# Shaping a minibinder against S-adenosylmethionine decarboxylase proenzyme

A lone tryptophan sits at the end of a histidine-rich stretch of β-sheet in the target, S-adenosylmethionine decarboxylase proenzyme from Pseudomonadota. A 75-residue helical minibinder lay across that sheet. Every structure and effect described here came from computational prediction, and none was measured.

Target sequence: MTRTDAALSAEEASAAVGEHLLLDLYGVAPALLRDAAALETALRDAAGALGATILHAHLHRFDSVRTGLPVGEQGGVTGVLLLAESHLSIHTWPEHGFAAIDAFMCGTGTTHAARAVFERALTPQRVDVRVARRGTAPASN

Starting binder: SLNERIARVLYQVIADLGELYDFDPEDVEELLEEVKEAAEKNDSEKLEDVIEEFLELFEDPHERFERRLGFRKSS

Co-folded model of the target and the binder:
């Protein structure tokens, strides 16, 4: 008598812990990339679209001096939202019109809802998208 | 607790993004140790400090990060 078998599907389903979405946004208006409040709103909207609970939000503004900018404007912004078993991050380089976004969701969920929010909020001219599975079962070798 | 959950997620974020953006391994290791210490002491202020230190790394290796993404390359 042996225990077998049909559990292979369950083991295979548990082999991947989550999905990691990587968005590189090009041609984004520099003013948006310096606007920490707008970026925080986009991050929170993306978390809402994912149905995620926000545990902590932190944005850091880099010192940047730009002639002609409104008082209080900063250079690039880096922000992270720590979500229950997930995260969102954004890093901006206004001098290049570029934003790098990272969204990780545990489980079998999809990250496509977050992508739509960021594309709507930042109106990039080009988006490079990469999706990677994370937390796979230990590989032999 | 909330600090334990924050620390667990933060640890994963630092490790994953540190590798993704090719940060100096010594800087990453130091931050990961600080997260563990803050979690052990249930020190929410220290967790905030670690987050700030981590985010500052995106400025320091700026040239290396840009080279990895390929949108600025000196000839």
């Amino acid at each position: 008598m042996t225990r077998t078998d049909a559990a292979l599907s369950a083991e295979e389903a548990s082999a991947a812990v989550g999905e990691h979405l990587l968005l590189d946004l090009y041609g984004v208006a520099p003013a948006l990339l310096r606007d920490a409040a707008a970026l925080e709103t986009a991050l929170r909207d993306a978390a809402g679209a994912l149905g995620a609970t926000i545990l902590h939000a932190h944005l850091h503004r880099f010192d940047s001096v730009r002639t002609g900018l409104p008082v209080g404007e900063q250079g690039g912004v880096t922000g992270v939202l720590l979500l229950a078993e997930s995260h969102l991050s954004i890093h901006t380089w206004p001098e290049h019109g570029f934003a790098a976004i990272d969204a990780f969701m545990c489980g079998t969920g999809t990250t496509h809802a977050a992508r739509a929010v960021f594309e709507r909020a930042l109106t990039p001219q080009r988006v490079d998208v990469r999706v990677a599975r994370r937390g796979t079962a230990p590989a032999s070798n | 607790s909330l600090n334990e959950r924050i620390a667990r997620v933060l640890y994963q974020v630092i490790a994953d993004l540190g590798e993704l953006y090719d940060f100096d391994p010594e800087d990453v290791e130091e931050l990961l140790e600080e997260v563990k210490e803050a979690a052990e002491k249930n020190d929410s202020e220290k967790l905030e400090d670690v987050i700030e230190e981590f985010l500052e790394l995106f400025e320091d290796p700026h040239e290396r990060f840009e080279r990895r993404l390929g949108f600025r390359k000196s000839s």

Each mutant was made from the baseline, meaning the best design up to that point, and compared with it. Residues belong to the binder unless marked as the target's.

## Both ends of the contact surface

The first mutant combined Arg5 to Glu in helix 1, His62 to Arg in helix 3 and Phe71 to Val in the tail. In a word, the prediction was neutral, so the baseline stayed. His62 had only grazed the target, whereas Arg62 lay against target Phe62 and Trp93 and hydrogen-bonded to target Thr78. Position 5 drew away from target Leu55, and neither residue at 71 made steady contact. Gains and losses may have cancelled.

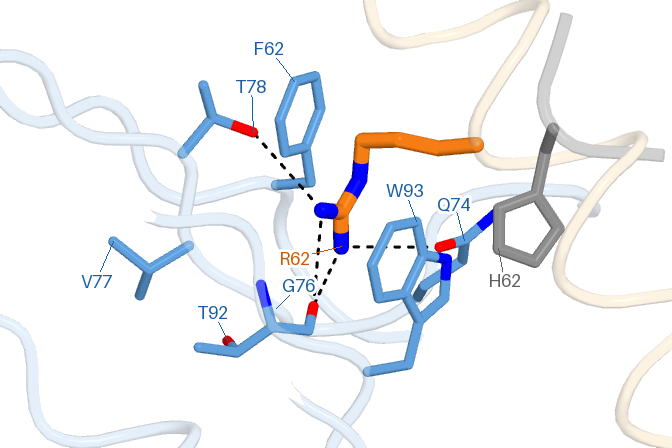
His62 to Arg near target Phe62, Thr78 and Trp93, with the old side chain gray, the new one orange and target residues blue. These views use one predicted model apiece and draw its polar contacts as dashes; the discussion ignores those that don't recur across predictions.

Leu2 to Phe in helix 1, with Leu55 to Trp and Phe58 to Glu in helix 3, gave a weaker predicted binder. Phe2 made fuller contact with target Leu55. Trp55 traded target His58 and His60 for target Val80 and His91. Glu58 gave up the ring's packing on target Thr78 and His91, making only a backbone hydrogen bond to target Arg66. Losing that ring was a plausible cost, though not an isolated one.

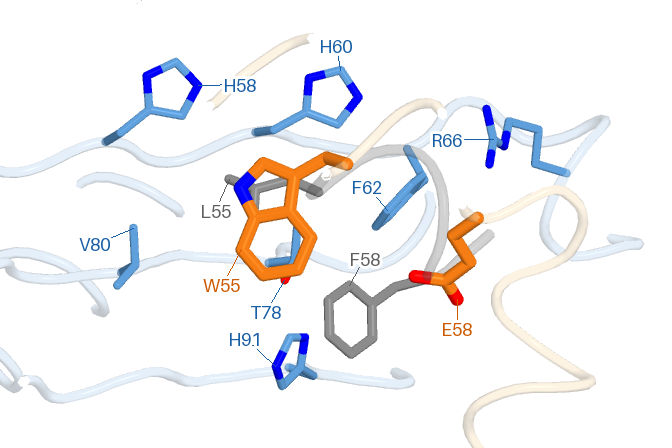
Leu55 to Trp and Phe58 to Glu, with target His58, His60, Arg66, Thr78, Val80 and His91.

## Along helix 1

With Leu17 to Val, the binder probably bound about equally well in the model, and the change was not kept. Leucine had rested against target Asp102, and the shorter valine touched target His87 instead. Neither hydrophobic side chain could hydrogen-bond to these polar neighbours, which may be why the choice mattered little.

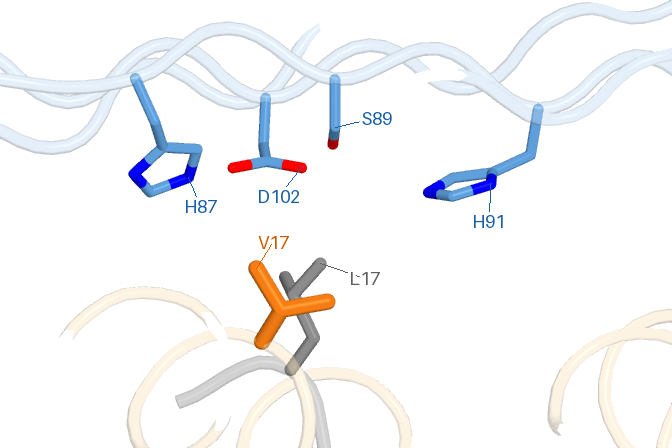
Leu17 to Val among target His87, Ser89, His91 and Asp102.

Arg5 to Glu, this time alone, was predicted to be favorable and became the baseline. Both side chains leaned on target Leu55, and Glu52 actually lost its hydrogen bonds to target His58 and His60, so the contacts did not explain the gain. Glutamate often suits the first turns of a helix, but that was only a possible reason.

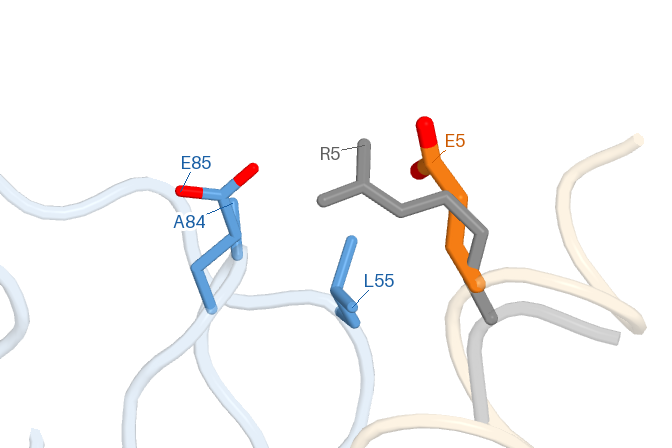
Arg5 to Glu beside target Leu55, Ala84 and Glu85.

Leu10 to Tyr and Asp16 to Leu, together with Glu52 to Gln in helix 3, seemed to hurt predicted binding. Tyr10 still met target Leu82, and Gln52 hydrogen-bonded to target His58. Leu16, however, could not replace the aspartate's salt bridge to target Arg134, and the binder shifted position. The missing charge pair was a reasonable suspect.

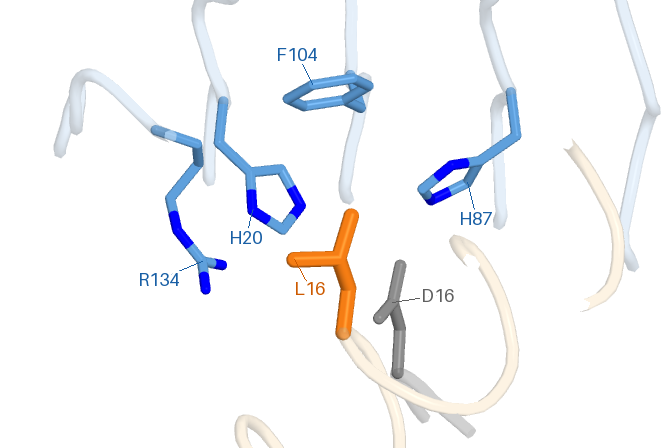
Asp16 to Leu near target His20, His87, Phe104 and Arg134.

## Helix 3 and its neighbours across the sheet

Phe58 to Met meant a large loss in predicted complex formation. Methionine reached the same target residues, Thr78 and His91, so the list of partners offered no explanation. My inference was that a flat, rigid ring fitted this spot in a way a flexible chain could not.

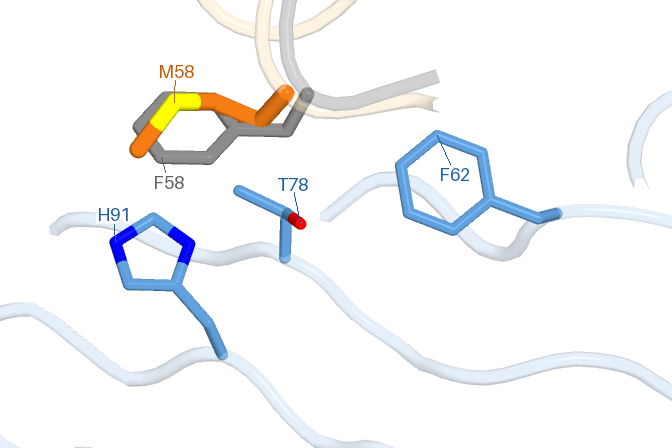
Phe58 to Met with target Phe62, Thr78 and His91.

For Asp16 to His, Phe58 to Leu and Leu69 to Arg together, my summary of the prediction would be much worse. His16 hydrogen-bonded to target His20 and Arg134, but the salt bridge was gone. Leu58 kept target Thr78 and lost target His91, while Arg69, late in helix 3, abandoned the hydrophobic contact with target Phe98. Any of these could have contributed.

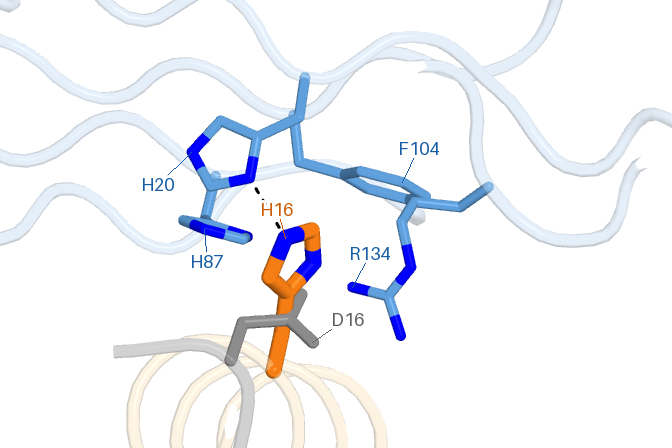
Asp16 to His among target His20, His87, Phe104 and Arg134.

The mutant with Glu5 to Tyr, Leu10 to Phe and Glu59 to Leu was a weaker binder than the baseline in the model. Tyr5 added contacts with target Ala84 and the backbone of target Glu85, and Phe10 stayed on target Leu82. Leu59 kept target Phe62 but lost target Arg66, a more natural partner for an acid. The extra aromatic bulk did not pay off in this combination.

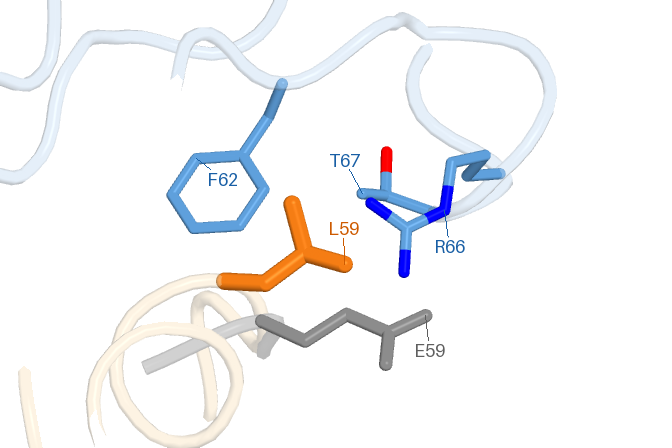
Glu59 to Leu near target Phe62, Arg66 and Thr67.

Phe58 to Pro probably bound worse, going by the prediction. Proline made no lasting contact where the ring had met target Thr78 and His91, and Leu55 lost target His60. Proline also tends to disrupt helices, although the contacts did not reveal why it cost less than methionine.

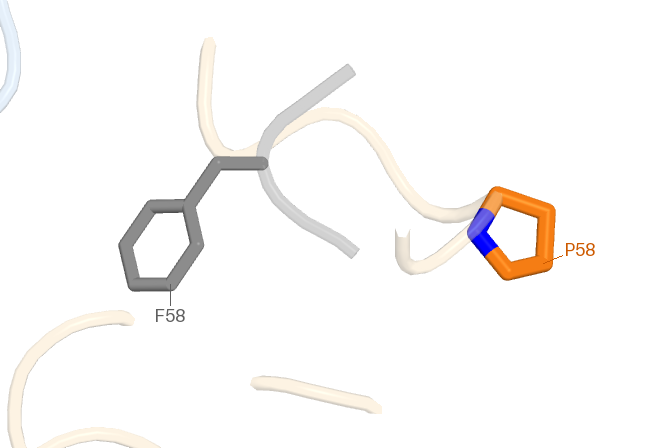
Phe58 to Pro, with the old binder laid onto the new pose and no target residue close enough to draw.

Phe58 to Leu on its own was strongly unfavorable in the calculation. Leucine only brushed target His91, the binder shifted, and Leu17, Leu20 and Leu55 lost their contacts with target Asp102, Leu22 and His60, respectively. Hydrophobicity alone was apparently insufficient at 58, and the ring may have helped seat both helices.

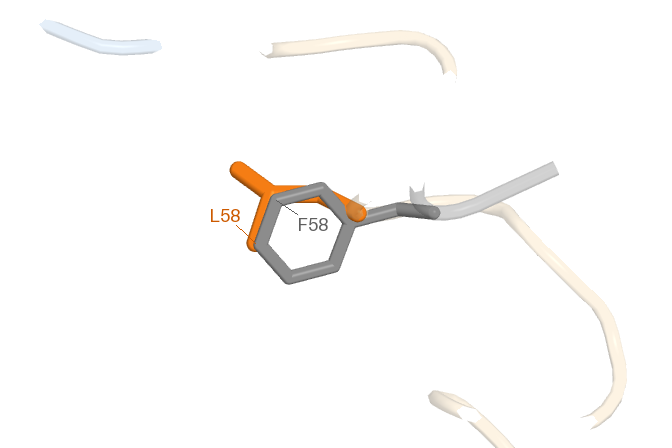
Phe58 to Leu, with the old binder laid onto the new pose and no target residue near enough to show.

Glu66 to Ser seemed not to matter for predicted binding and was not carried forward. This position, late in helix 3, lay near the target's Trp93, but neither side chain engaged the target steadily in this pose. There was presumably little to lose.

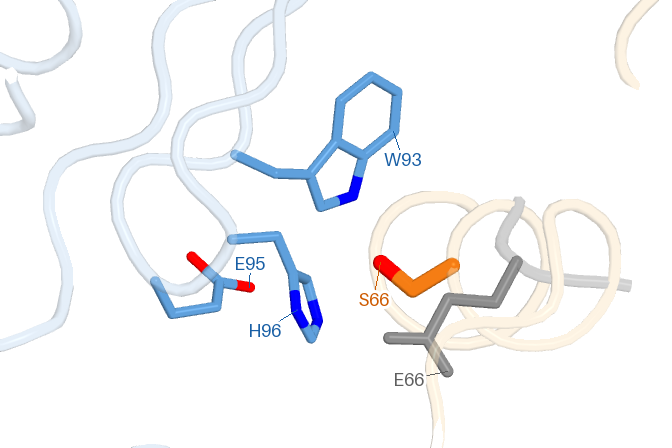
Glu66 to Ser near target Trp93, Glu95 and His96.

## Polar side chains around the interface

Gln12 to Lys in helix 1, with Glu48 to Ala and Glu59 to Asp in helix 3, brought a computed loss. Lys12 gave up a marginal contact with target Arg134. Ala48 could not make the glutamate's hydrogen bonds to target His56 and His58. Asp59 formed a salt bridge to target Arg66 but left target Phe62, and that new bridge was evidently not enough.

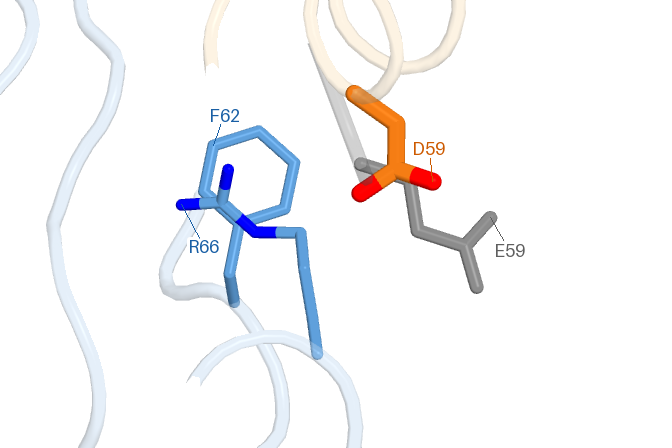
Glu59 to Asp with target Phe62 and Arg66.

Leu10 to Gly, Asp16 to Asn and Glu59 to Asn came out, in a word, worse in the prediction. Glycine hardly reached target Leu82 and is also a poor helix former. Asn16 reduced the salt bridge with target Arg134 to a hydrogen bond, and Asn59 lost target Arg66. The binder moved, and Glu48 let go of target His56 and His58, so the cause could not be narrowed to one change.

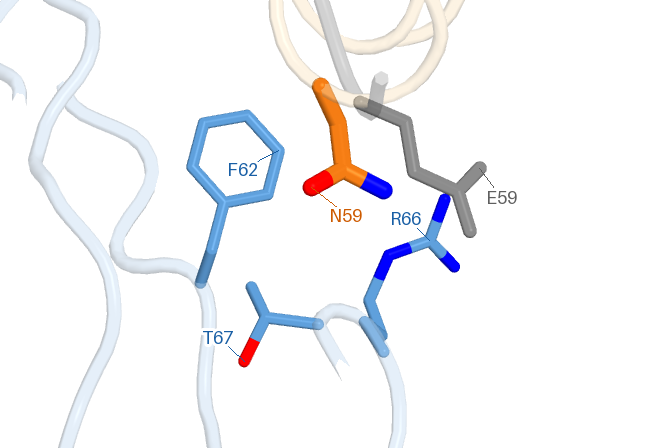
Glu59 to Asn near target Phe62, Arg66 and Thr67.

Tyr21 to Ser, in helix 1, made a much weaker predicted binder. The tyrosine had rested on target His91, which serine was too short to reach, and Leu20 also lost target Leu22. Since Phe58 contacted the same histidine, the result suggested that this part of the sheet favored aromatic cover from both helices.

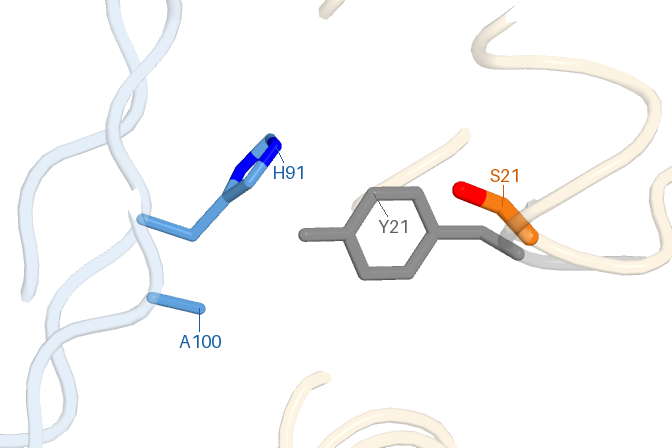
Tyr21 to Ser beside target His91 and Ala100.

With Glu48 to Asn, modelled binding was probably worse. The shorter, neutral side chain kept a hydrogen bond to target His56 but lost the one to target His58, and Leu17 and Leu20 slipped off their partners. Glutamate's reach and charge may both have suited the histidine pair, although the first mutant had lost the same bond without a net penalty.

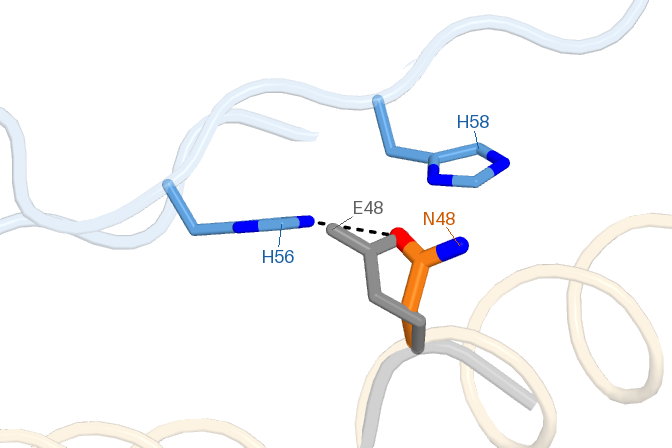
Glu48 to Asn with target His56 and His58.

Asp16 to Ala, Ile51 to Ala and Glu59 to Asp were, as a set, predicted to be strongly unfavorable. Ala16 had no hold on target Arg134. Ala51, in helix 3, still touched target His58 but no longer covered target His56. Asp59 again paired with target Arg66, this time keeping target Phe62, so the two truncations to alanine looked the likelier causes.

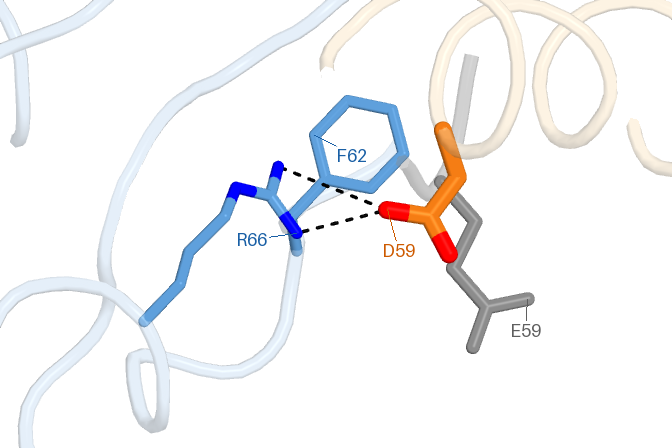
Glu59 to Asp beside target Phe62 and Arg66.

## Helix 1 over the middle of the sheet

Val9 to Ala, Leu17 to Asn and Leu20 to Arg seemed to help predicted binding greatly, and this mutant became the baseline. Ala9 still sat on target Leu82. Asn17 exchanged a greasy contact with target Asp102 for hydrogen bonds to target Ser89 and His91. Arg20 kept the leucine's packing on target Leu22 while adding salt bridges to target Asp24 and Asp102 and hydrogen bonds to the backbone of target Leu23 and Ile101.

The binder settled into a new position, with Gln12 on target Phe104 and Val13 on target Val80. A better match to this polar, acidic patch probably outweighed having Arg20 close to target Arg130, but no single change could be given the credit.

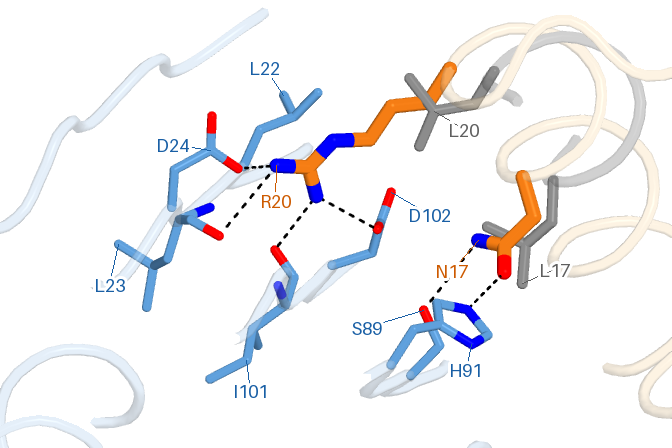
Leu20 to Arg and Leu17 to Asn, with target Leu22, Asp24, Ser89, His91 and Asp102.

Val13 to Ala, Glu26 to Lys and Glu66 to Ser produced a loss in the computed interaction. Ala13 kept target His87 but fell short of target Val80, and position 26, in helix 2, made no steady contact either way. In this baseline Glu66 hydrogen-bonded to target Trp93 and lay against target His96, both of which serine only skimmed. Its earlier neutral result therefore did not necessarily carry over.

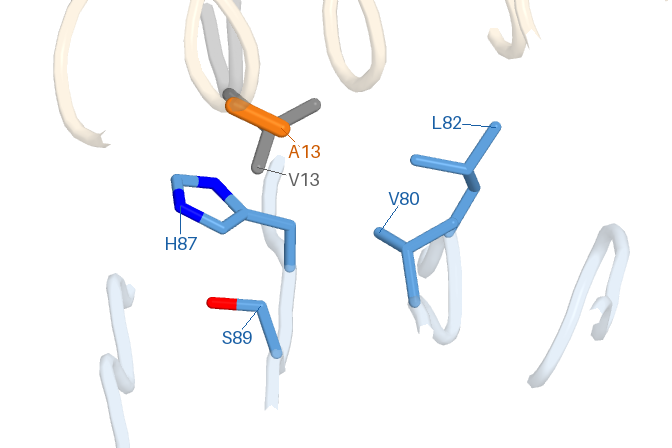
Val13 to Ala among target Val80, Leu82, His87 and Ser89.

## What this target wants from a binder

The best design overall carried Arg5 to Glu, Val9 to Ala, Leu17 to Asn and Leu20 to Arg. It was predicted to bind far better than the starting binder, with a confidently modelled interface.

Final binder: SLNEEIARALYQVIADNGERYDFDPEDVEELLEEVKEAAEKNDSEKLEDVIEEFLELFEDPHERFERRLGFRKSS

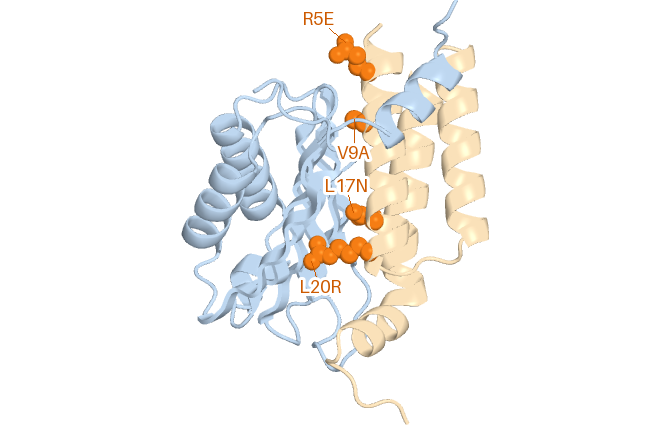
The whole final complex, with the target pale blue, the binder pale orange and side chains that differ from the start as orange spheres.

The predictions favored aromatic rings at binder positions 21 and 58, both against target His91. They also favored glutamate at 48, facing target His56 and His58, and glutamate over arginine at 5. All of these were supported by single changes. The largest gain came with arginine at 20 against target Asp24 and Asp102 and asparagine at 17 against target Ser89 and His91, tested only together and alongside alanine at 9.

Evidence from combined changes pointed to keeping aspartate at 16 for target Arg134, along with moderately sized hydrophobic side chains at 10, 13, 51 and 55 across the sheet. Phe65 and Leu69 covered target Trp93 in the final model, though neither was tested alone.

The predictions argued most clearly against replacing either ring around target His91, even with another hydrophobic residue at 58, and against swapping Glu48 for a shorter, neutral side chain. Every mutant that removed the charge at 16 also fared worse, and added bulk or a new salt bridge at the edge did not make up for accompanying losses.